Student: What is the target, and where does the antibody sit on it?

Tutor: It is a defensin-like protein from Acorus calamus. The site covers a helix and the loops on either side.

Student: Here is the target sequence: MEAKRAVMFMFLVIFVSWGTMKAEASPCVVESSVFKPPCLDSSSCKATCIKYDCAFDGGCGGGSDPQCFCYKRTC

And the starting heavy and light variable domains: VH: QVQLVQSGAEVKKPGSSVKVSCRASGGSRRNIYISWVRQAPGQGLEWMGGINVNYGRPHYAQKFQGRVTITADASTSTAYMELSSLRSEDTAVYYCARDQLTFDSLRGSLHSAMAYWGQGTLVTVSS VL: AIRMTQSPSSVSASVGDRVTITCRASQSISSKLAWYQQKPGKAPKLLIYSASTLQSGVPSRFSGSGSGTDFTLTISSLQPEDFATYYCQQNFGVSDTFGPGTKVDIK

Folding the sequences together gives this model.
């Protein structure tokens, strides 16, 4: 009886952790609403995204016309 | 034109809390970032933290982490700063300030500066 | 955290003098530096942003220069109304830091 309860508890913890990992694996990436191109300073872009775009990270991206992209938990 | 109006002066006992308000009016209602800056008598300016009013997301100076709570009401464009466990060294004028954003196209970066300031709120902590 | 220093801590000067105030950051902040003037009993006033750009309505006798770690504020011809304390401020990251201030007294 107790060994079955312990095994069930361990499976519950593993499944919850796995579900949490899946939710975190797909962040929204959007262009900053504030940072105008060109984006040549990724540390400035990151600070802008966190401060003004409700993001947790950011960086300059794109080829010949770099833009500031913000990484948000939800769009 | 942007204006910031703060709540009135307060006298507090040690160990209590104070909550100061800052209402922004004029200018864009988007991208409102309010900082809180204090100045003890005869001392310099000290940044405490700030908040994006539109998202309600605060940021704190490490020195004040755990004692200061910064909140906002987007519908009234108002920011609040609450400082708990007050001590006599918390006697200061507390300012709110709103950022002005400027794009630097040459460097491809964004600059900010506190262009708009409230009138200040004197908080006196005494026994 | 980025530490900011200012020099000198105070200066006495005559009307018409050129006054130079320096500000140093503990790491490169590019040009993300502002200068503020504060008179006794008043809120600070923005003078210079982006290290060298004059804020609207600020007299042209004020100028700023520098990038990286070393910055200067210059008052080309000191006026009686320039008696005040001057602060630099970095805004490179999310956290801001002010310099300790430089008090300018008129002789």
């Amino acid at each position: 009886m107790e060994a079955k309860r312990a095994v069930m508890f361990m499976f519950l913890v593993i499944f919850v952790s796995w579900g949490t990992m899946k939710a975190e694996a797909s962040p929204c990436v959007v262009e900053s609403s504030v940072f105008k191109p060109p984006c040549l300073d990724s540390s400035s872009c990151k600070a802008t995204c966190i401060k003004y775009d409700c993001a947790f990270d950011g960086g300059c991206g794109g080829g010949s016309d770099p833009q500031c992209f913000c990484y948000k938990r939800t769009c | 034109q942007v204006q910031l109006v703060q709540s009135g002066a307060e006298v507090k006992k040690p160990g209590s809390s104070v909550k100061v308000s800052c209402r922004a009016s004029g200018g864009s209602r988007r991208n409102i970032y309010i900082s809180w800056v204090r100045q003890a008598p005869g001392q310099g300016l000290e940044w405490m933290g700030g908040i994006n009013v539109n998202y309600g997301r605060p940021h704190y100076a490490q020195k004040f982490q755990g004692r200061v709570t910064i909140t906002a009401d987007a519908s009234t464009s108002t920011a609040y700063m609450e400082l708990s466990s007050l001590r006599s060294e918390d006697t200061a004028v507390y300012y709110c300030a709103r950022d002005q954003l400027t794009f630097d196209s040459l460097r491809g970066s964004l600059h900010s500066a506190m262009a708009y300031w409230g009138q200040g709120t004197l908080v006196t902590v005494s026994s | 955290a980025i530490r900011m220093t200012q020099s000198p801590s105070s200066v006495s000067a005559s009307v018409g003098d050129r006054v130079t105030i320096t500000c140093r950051a503990s790491q490169s902040i590019s040009s993300k530096l502002a200068w503020y003037q504060q008179k006794p009993g008043k809120a600070p006033k923005l003078l210079i942003y982006s290290a060298s750009t004059l804020q609207s309505g600020v007299p042209s006798r004020f100028s700023g220069s520098g990038s990286g770690t070393d910055f200067t504020l210059t008052i080309s011809s000191l006026q009686p109304e320039d008696f005040a304390t001057y602060y630099c401020q970095q805004n490179f990251g999310v956290s801001d830091t002010f310099g300790p201030g430089t008090k300018v007294d008129i002789k």

How should I read the results?

Tutor: All structures and effects come from a prediction model, with no binding measured. Numbering is sequential along each chain. Antibody residues are marked heavy or light, and unmarked ones are the target's. Each step is compared with the reference, the best design so far.

Student: What does heavy N52F + S112Y do?

Tutor: It ranks far lower, with no reliable pose. In the starting design, heavy Asn52 in CDR-H2 hydrogen-bonds to the Lys51 backbone, and heavy Ser112 in CDR-H3 grazes Lys51. Two aromatic rings may crowd that spot.

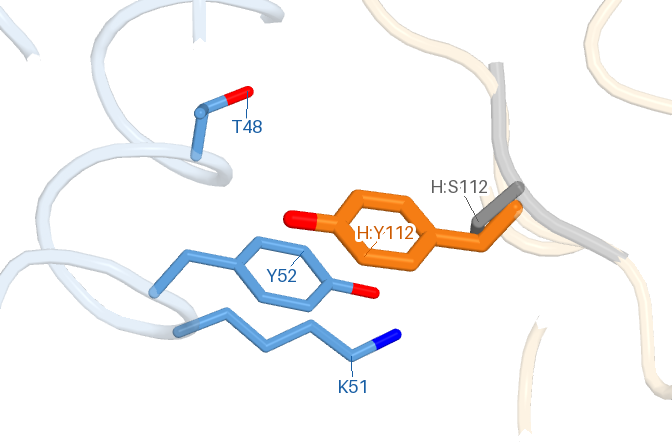
Heavy S112Y overlaid on the earlier pose near Thr48, Lys51 and Tyr52, with the old side chain gray, the new one orange and target residues blue. Throughout, dashed lines are the polar contacts of just the one model drawn; the text follows the consensus of the predictions, so the two can differ.

Student: And heavy N31H + Y33W + N52V?

Tutor: Predicted binding is sharply reduced, and the placement is again uncertain. In CDR-H1, heavy Asn31 brushes Val34 and Tyr52, while heavy Tyr33 rests against Lys51 and Tyr52. Larger rings may fit poorly, and a valine side chain cannot hydrogen-bond as heavy Asn52 does.

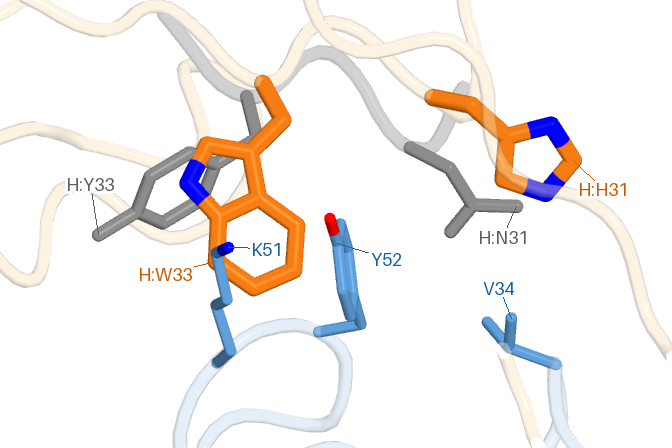
Heavy N31H + Y33W overlaid on the earlier pose beside Val34, Lys51 and Tyr52.

Student: What about heavy N52D + S105E + G108L?

Tutor: Computed binding goes far down, leaving no pose to trust. Aspartate lacks the hydrogen-bond donor of heavy Asn52. In CDR-H3, heavy Ser105 only skims Pro38, but heavy Gly108 forms a backbone-to-backbone hydrogen bond with Leu40, which leucine could obstruct.

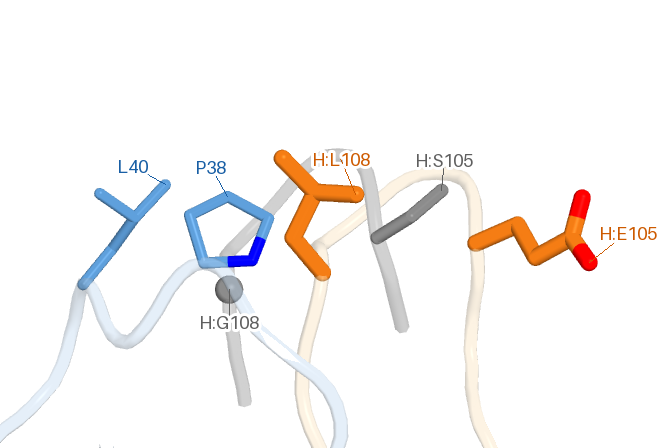
Heavy G108L + S105E near Pro38 and Leu40.

Student: How does heavy S112D + light K32Y fare?

Tutor: It ranks higher and becomes the reference. Heavy Asp112 turns a glancing contact into a salt bridge with Lys51 and a hydrogen bond to Tyr52. In CDR-L1, light Lys32 had a salt bridge with Asp41 and a hydrogen bond to Ser44; the tyrosine lies against both and hydrogen-bonds to Asp41. Heavy Ser109 stops packing against Asp41. Pairing an acid with Lys51 plausibly helps, though either replacement could account for the gain.

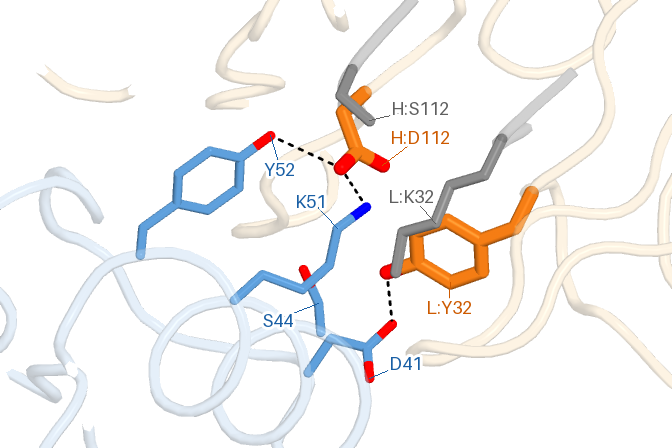
Light K32Y + heavy S112D with Asp41, Ser44, Lys51 and Tyr52.

Student: What happens with heavy N31T + L101I + G108S?

Tutor: Predicted binding is greatly reduced. Heavy Thr31 hardly reaches Tyr52, which the asparagine now packs against, while heavy Ile101 in CDR-H3 keeps the leucine's contact there. Heavy Ser108 touches Leu40 but loses the glycine's backbone hydrogen bonds, which in this reference reach both Leu40 and Asp41. Even a small side chain may disturb that close approach.

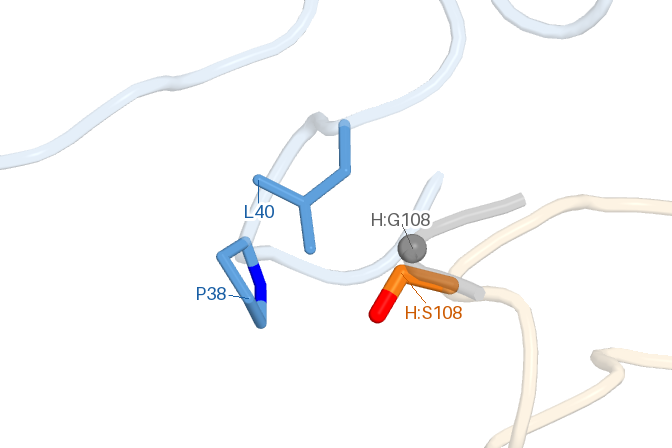
Heavy G108S beside Pro38 and Leu40.

Student: And heavy D99Y + L110F, both in CDR-H3?

Tutor: Computed binding goes down. Heavy Asp99 has a salt bridge with Lys51 and a hydrogen bond to Tyr52, and tyrosine merely brushes them. Heavy Phe110 keeps the leucine's Phe35 contact and backbone hydrogen bond to Ser44, adding Val34 and Thr48. The extra packing apparently fails to offset the lost polar contacts, or itself crowds the site.

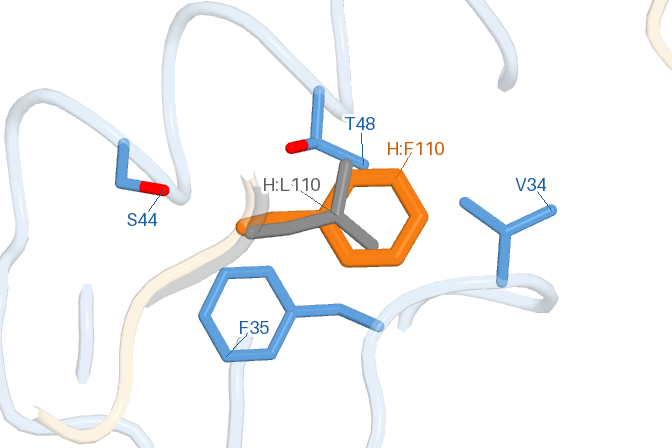
Heavy L110F among Val34, Phe35, Ser44 and Thr48.

Student: What does heavy R57N + D99H + L110V give?

Tutor: Predicted binding is improved, so this is the new reference. In CDR-H2, heavy Asn57 trades the arginine's hydrogen bond to the Ala55 backbone for one to the Ile50 backbone, and packs against Cys54. Heavy Val110 keeps the leucine's contacts. Heavy His99 gives up the aspartate's bonds, but light Asp96 gains a salt bridge with Lys51, which may compensate. Heavy Leu101 also picks up Val34, and heavy Asp112 packs against Tyr52. No replacement can be credited alone.

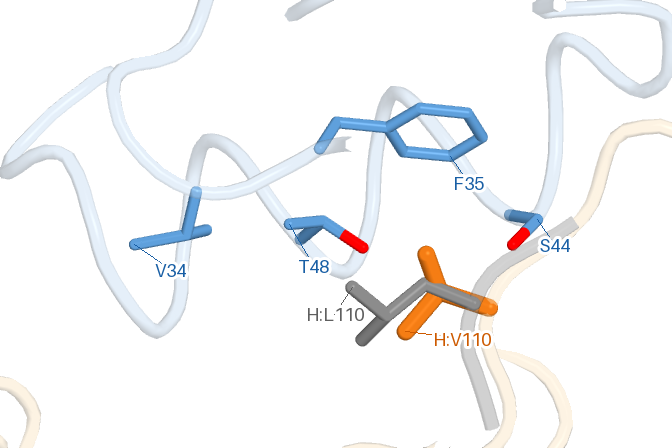
Heavy L110V with Val34, Phe35, Ser44 and Thr48.

Student: How about heavy Y33Q + L101I + S109A?

Tutor: That ranks much lower, and no dependable pose emerges. Glutamine removes the heavy Tyr33 ring from Lys51 and Tyr52, and isoleucine reshapes the heavy Leu101 contact with Val34 and Tyr52. Heavy Ser109 in CDR-H3 makes only faint contacts, so weaker packing around Tyr52 is a plausible cause.

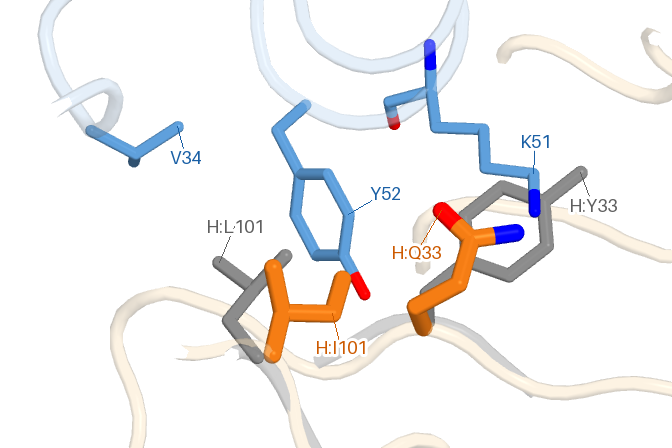
Heavy L101I + Y33Q overlaid on the earlier pose near Val34, Lys51 and Tyr52.

Student: And heavy F103I + S105E + light F92H?

Tutor: Computed binding goes down steeply. Heavy Phe103 in CDR-H3 spans Val34, Phe35 and Lys36, whereas isoleucine holds only Lys36. Heavy Glu105 skims the loop without forming a salt bridge. In CDR-L3, light His92 exchanges the phenylalanine's Ser43 packing for a hydrogen bond to Asp41. That bond seems a poor return for the lost aromatic surface.

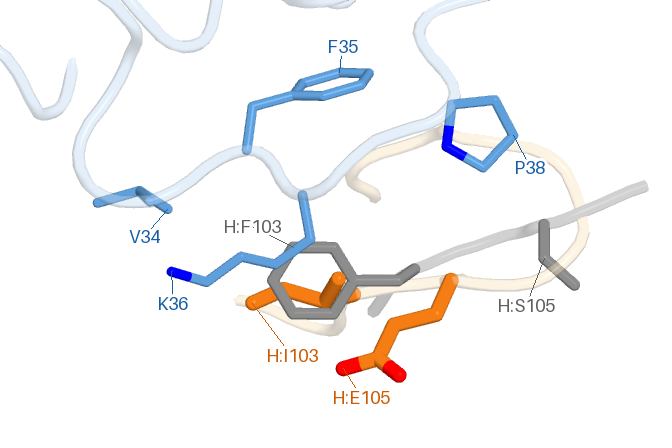
Heavy F103I + S105E beside Val34, Phe35, Lys36 and Pro38.

Student: What comes of heavy F103P + G108V + light Y32R?

Tutor: The design ranks far lower, and its pose shifts. Heavy Pro103 has no lasting target contact, and heavy Val108 meets Val34 instead of bonding to Leu40 and Asp41. Light Arg32 hydrogen-bonds to Ser44 but loses the tyrosine's hold on Asp41. Heavy Val110 loses its backbone bond too. Proline and valine both restrict the backbone, so they may reshape CDR-H3.

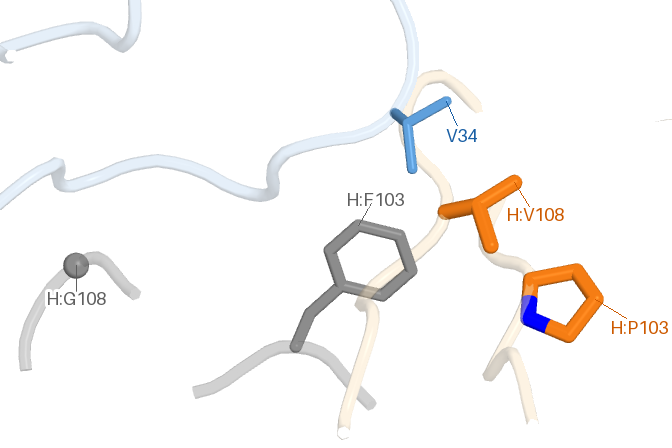
Heavy G108V + F103P near Val34, with the old binder overlaid on the new pose.

Student: What about heavy G108L + light F92L?

Tutor: Predicted binding is reduced. Light Leu92 preserves the Ser43 contact. Heavy Leu108 lies against Pro38 and Leu40 but forfeits the backbone hydrogen bonds, and heavy Tyr55, Asn57 and Phe103 each lose some packing. Hydrophobic contact here seems not to substitute for backbone pairing.

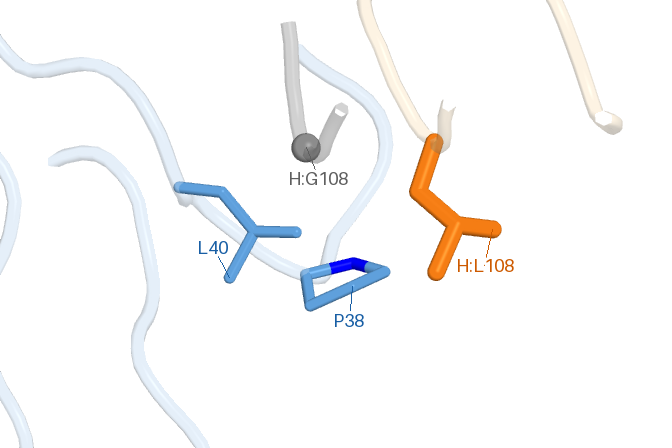
Heavy G108L against Pro38 and Leu40.

Student: And heavy N31Y + R107L + G108Y?

Tutor: There is a large drop in computed binding. Heavy Tyr31 contacts Val34 instead of Tyr52. In CDR-H3, heavy Leu107 loses the arginine's faint contact with Leu40 and Asp41, and heavy Tyr108 rests on Pro38 without the glycine's bonds. The same neighboring packing disappears as in the previous step, suggesting that the whole fit loosens.

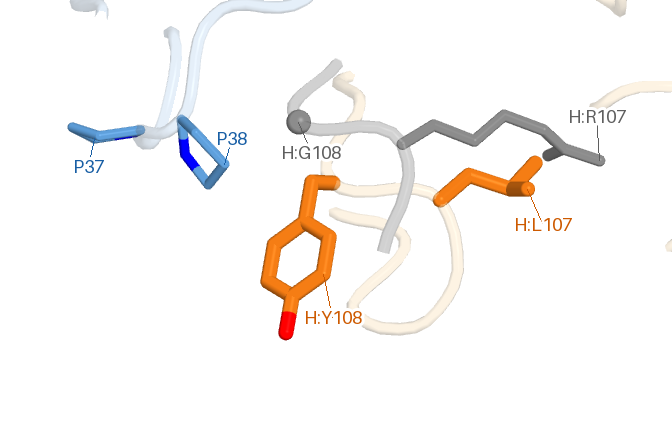
Heavy G108Y + R107L near Pro37 and Pro38, with the old binder overlaid on the new pose.

Student: How does heavy Y33F + Y55G + L101W compare?

Tutor: It ranks much lower. Heavy Phe33 and Trp101 keep their predecessors' contacts. In CDR-H2, however, heavy Tyr55 covers Tyr52, Asp53 and Cys54, and glycine scarcely reaches Cys54. Losing that ring is the most visible explanation, although the bulky tryptophan may contribute.

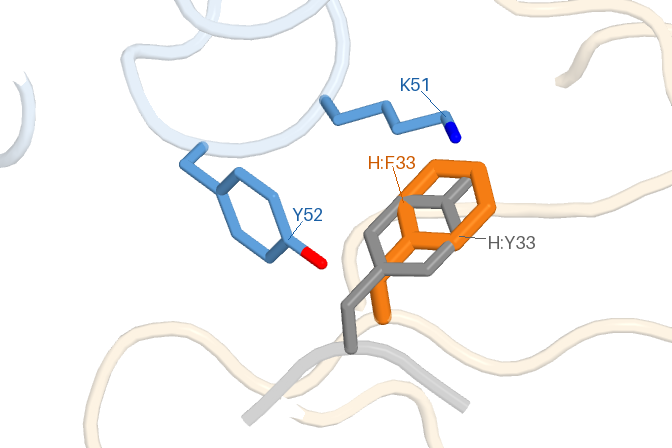
Heavy Y33F beside Lys51 and Tyr52.

Student: What does heavy G108S + S109A + D112A do?

Tutor: Predicted binding is heavily reduced, with no credible pose. Alanine cannot make the salt bridge and hydrogen bond of heavy Asp112, and serine may again upset the backbone pairing of heavy Gly108. Those probably matter more than the slight contacts of heavy Ser109.

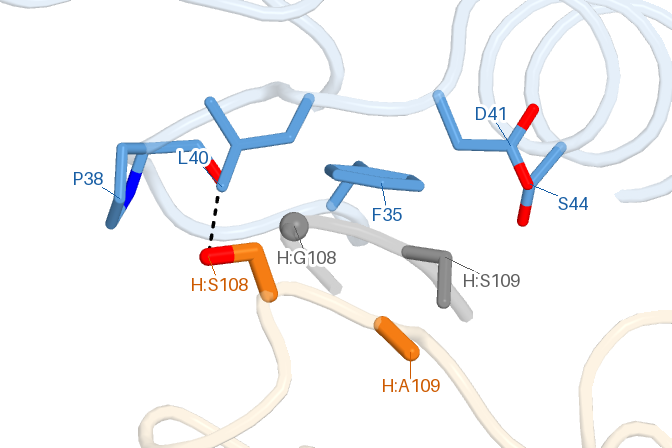
Heavy G108S + S109A with Phe35, Pro38, Leu40, Asp41 and Ser44.

Student: And heavy H59L + G108L + S109R?

Tutor: Computed binding goes a long way down. Heavy Leu59 in CDR-H2 packs against Ile50 as the histidine does. Heavy Arg109 only grazes Asp41, despite their opposite charges. Heavy Leu108 swaps the backbone bonds for contact with Pro38, and heavy Phe103 leaves Val34 and Phe35, suggesting a disturbed CDR-H3.

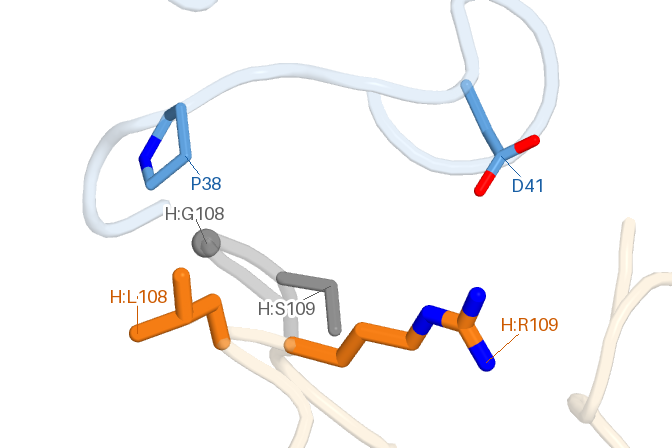
Heavy G108L + S109R near Pro38 and Asp41, with the old binder overlaid on the new pose.

Student: What about heavy Y55G + H99F + light F92D?

Tutor: This ranks far lower. Heavy Gly55 again gives up the tyrosine's packing, and heavy Phe99 is as marginal a contact as the histidine. Light Asp92 leaves Ser43 and just brushes Ala47. Stripping rings from both sides of the interface probably costs too much packing.

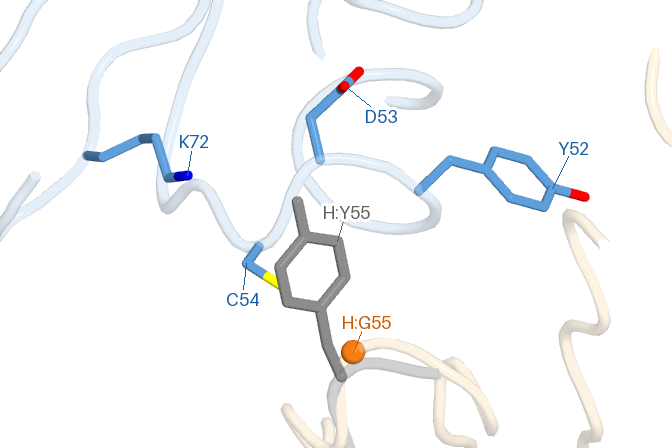
Heavy Y55G near Tyr52, Asp53, Cys54 and Lys72.

Student: Which design comes out best?

Tutor: The one carrying heavy R57N + D99H + L110V + S112D + light K32Y. It ranks far higher than the start, with a confidently predicted interface. Its sequences are: VH: QVQLVQSGAEVKKPGSSVKVSCRASGGSRRNIYISWVRQAPGQGLEWMGGINVNYGNPHYAQKFQGRVTITADASTSTAYMELSSLRSEDTAVYYCARHQLTFDSLRGSVHDAMAYWGQGTLVTVSS VL: AIRMTQSPSSVSASVGDRVTITCRASQSISSYLAWYQQKPGKAPKLLIYSASTLQSGVPSRFSGSGSGTDFTLTISSLQPEDFATYYCQQNFGVSDTFGPGTKVDIK

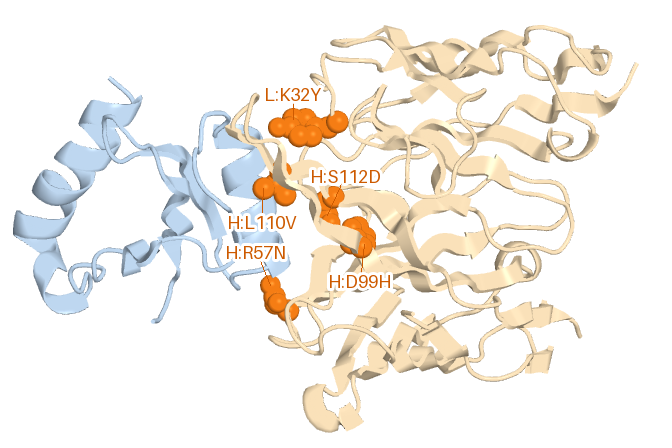
The whole final complex, with the target pale blue, the binder pale orange and side chains that differ from the start as orange spheres.

Student: So what does this target want from a binder?

Tutor: The predictions favor surrounding Lys51 and Tyr52. Heavy Asp112 and light Asp96 supply acids for the lysine, while heavy Tyr33, Tyr55 and Leu101 provide aromatic and hydrophobic packing. Small amides at heavy 52 and 57 bond to the target's backbone. Toward the helix's other end, the predictions favor rings at heavy 103 for Val34 to Lys36 and at light 32 for Asp41 and Ser44, with a compact hydrophobic residue at heavy 110 against Phe35. Glycine at heavy 108 pairs with the backbone of Leu40 and Asp41.

The replacements came in groups, so individual roles remain inferences. Still, every design that replaces heavy Gly108 or Asn52, or takes the ring from heavy 33, 55 or 103 or light 92, ranks lower. The predictions favor keeping those features and avoiding bulk that displaces backbone hydrogen bonds.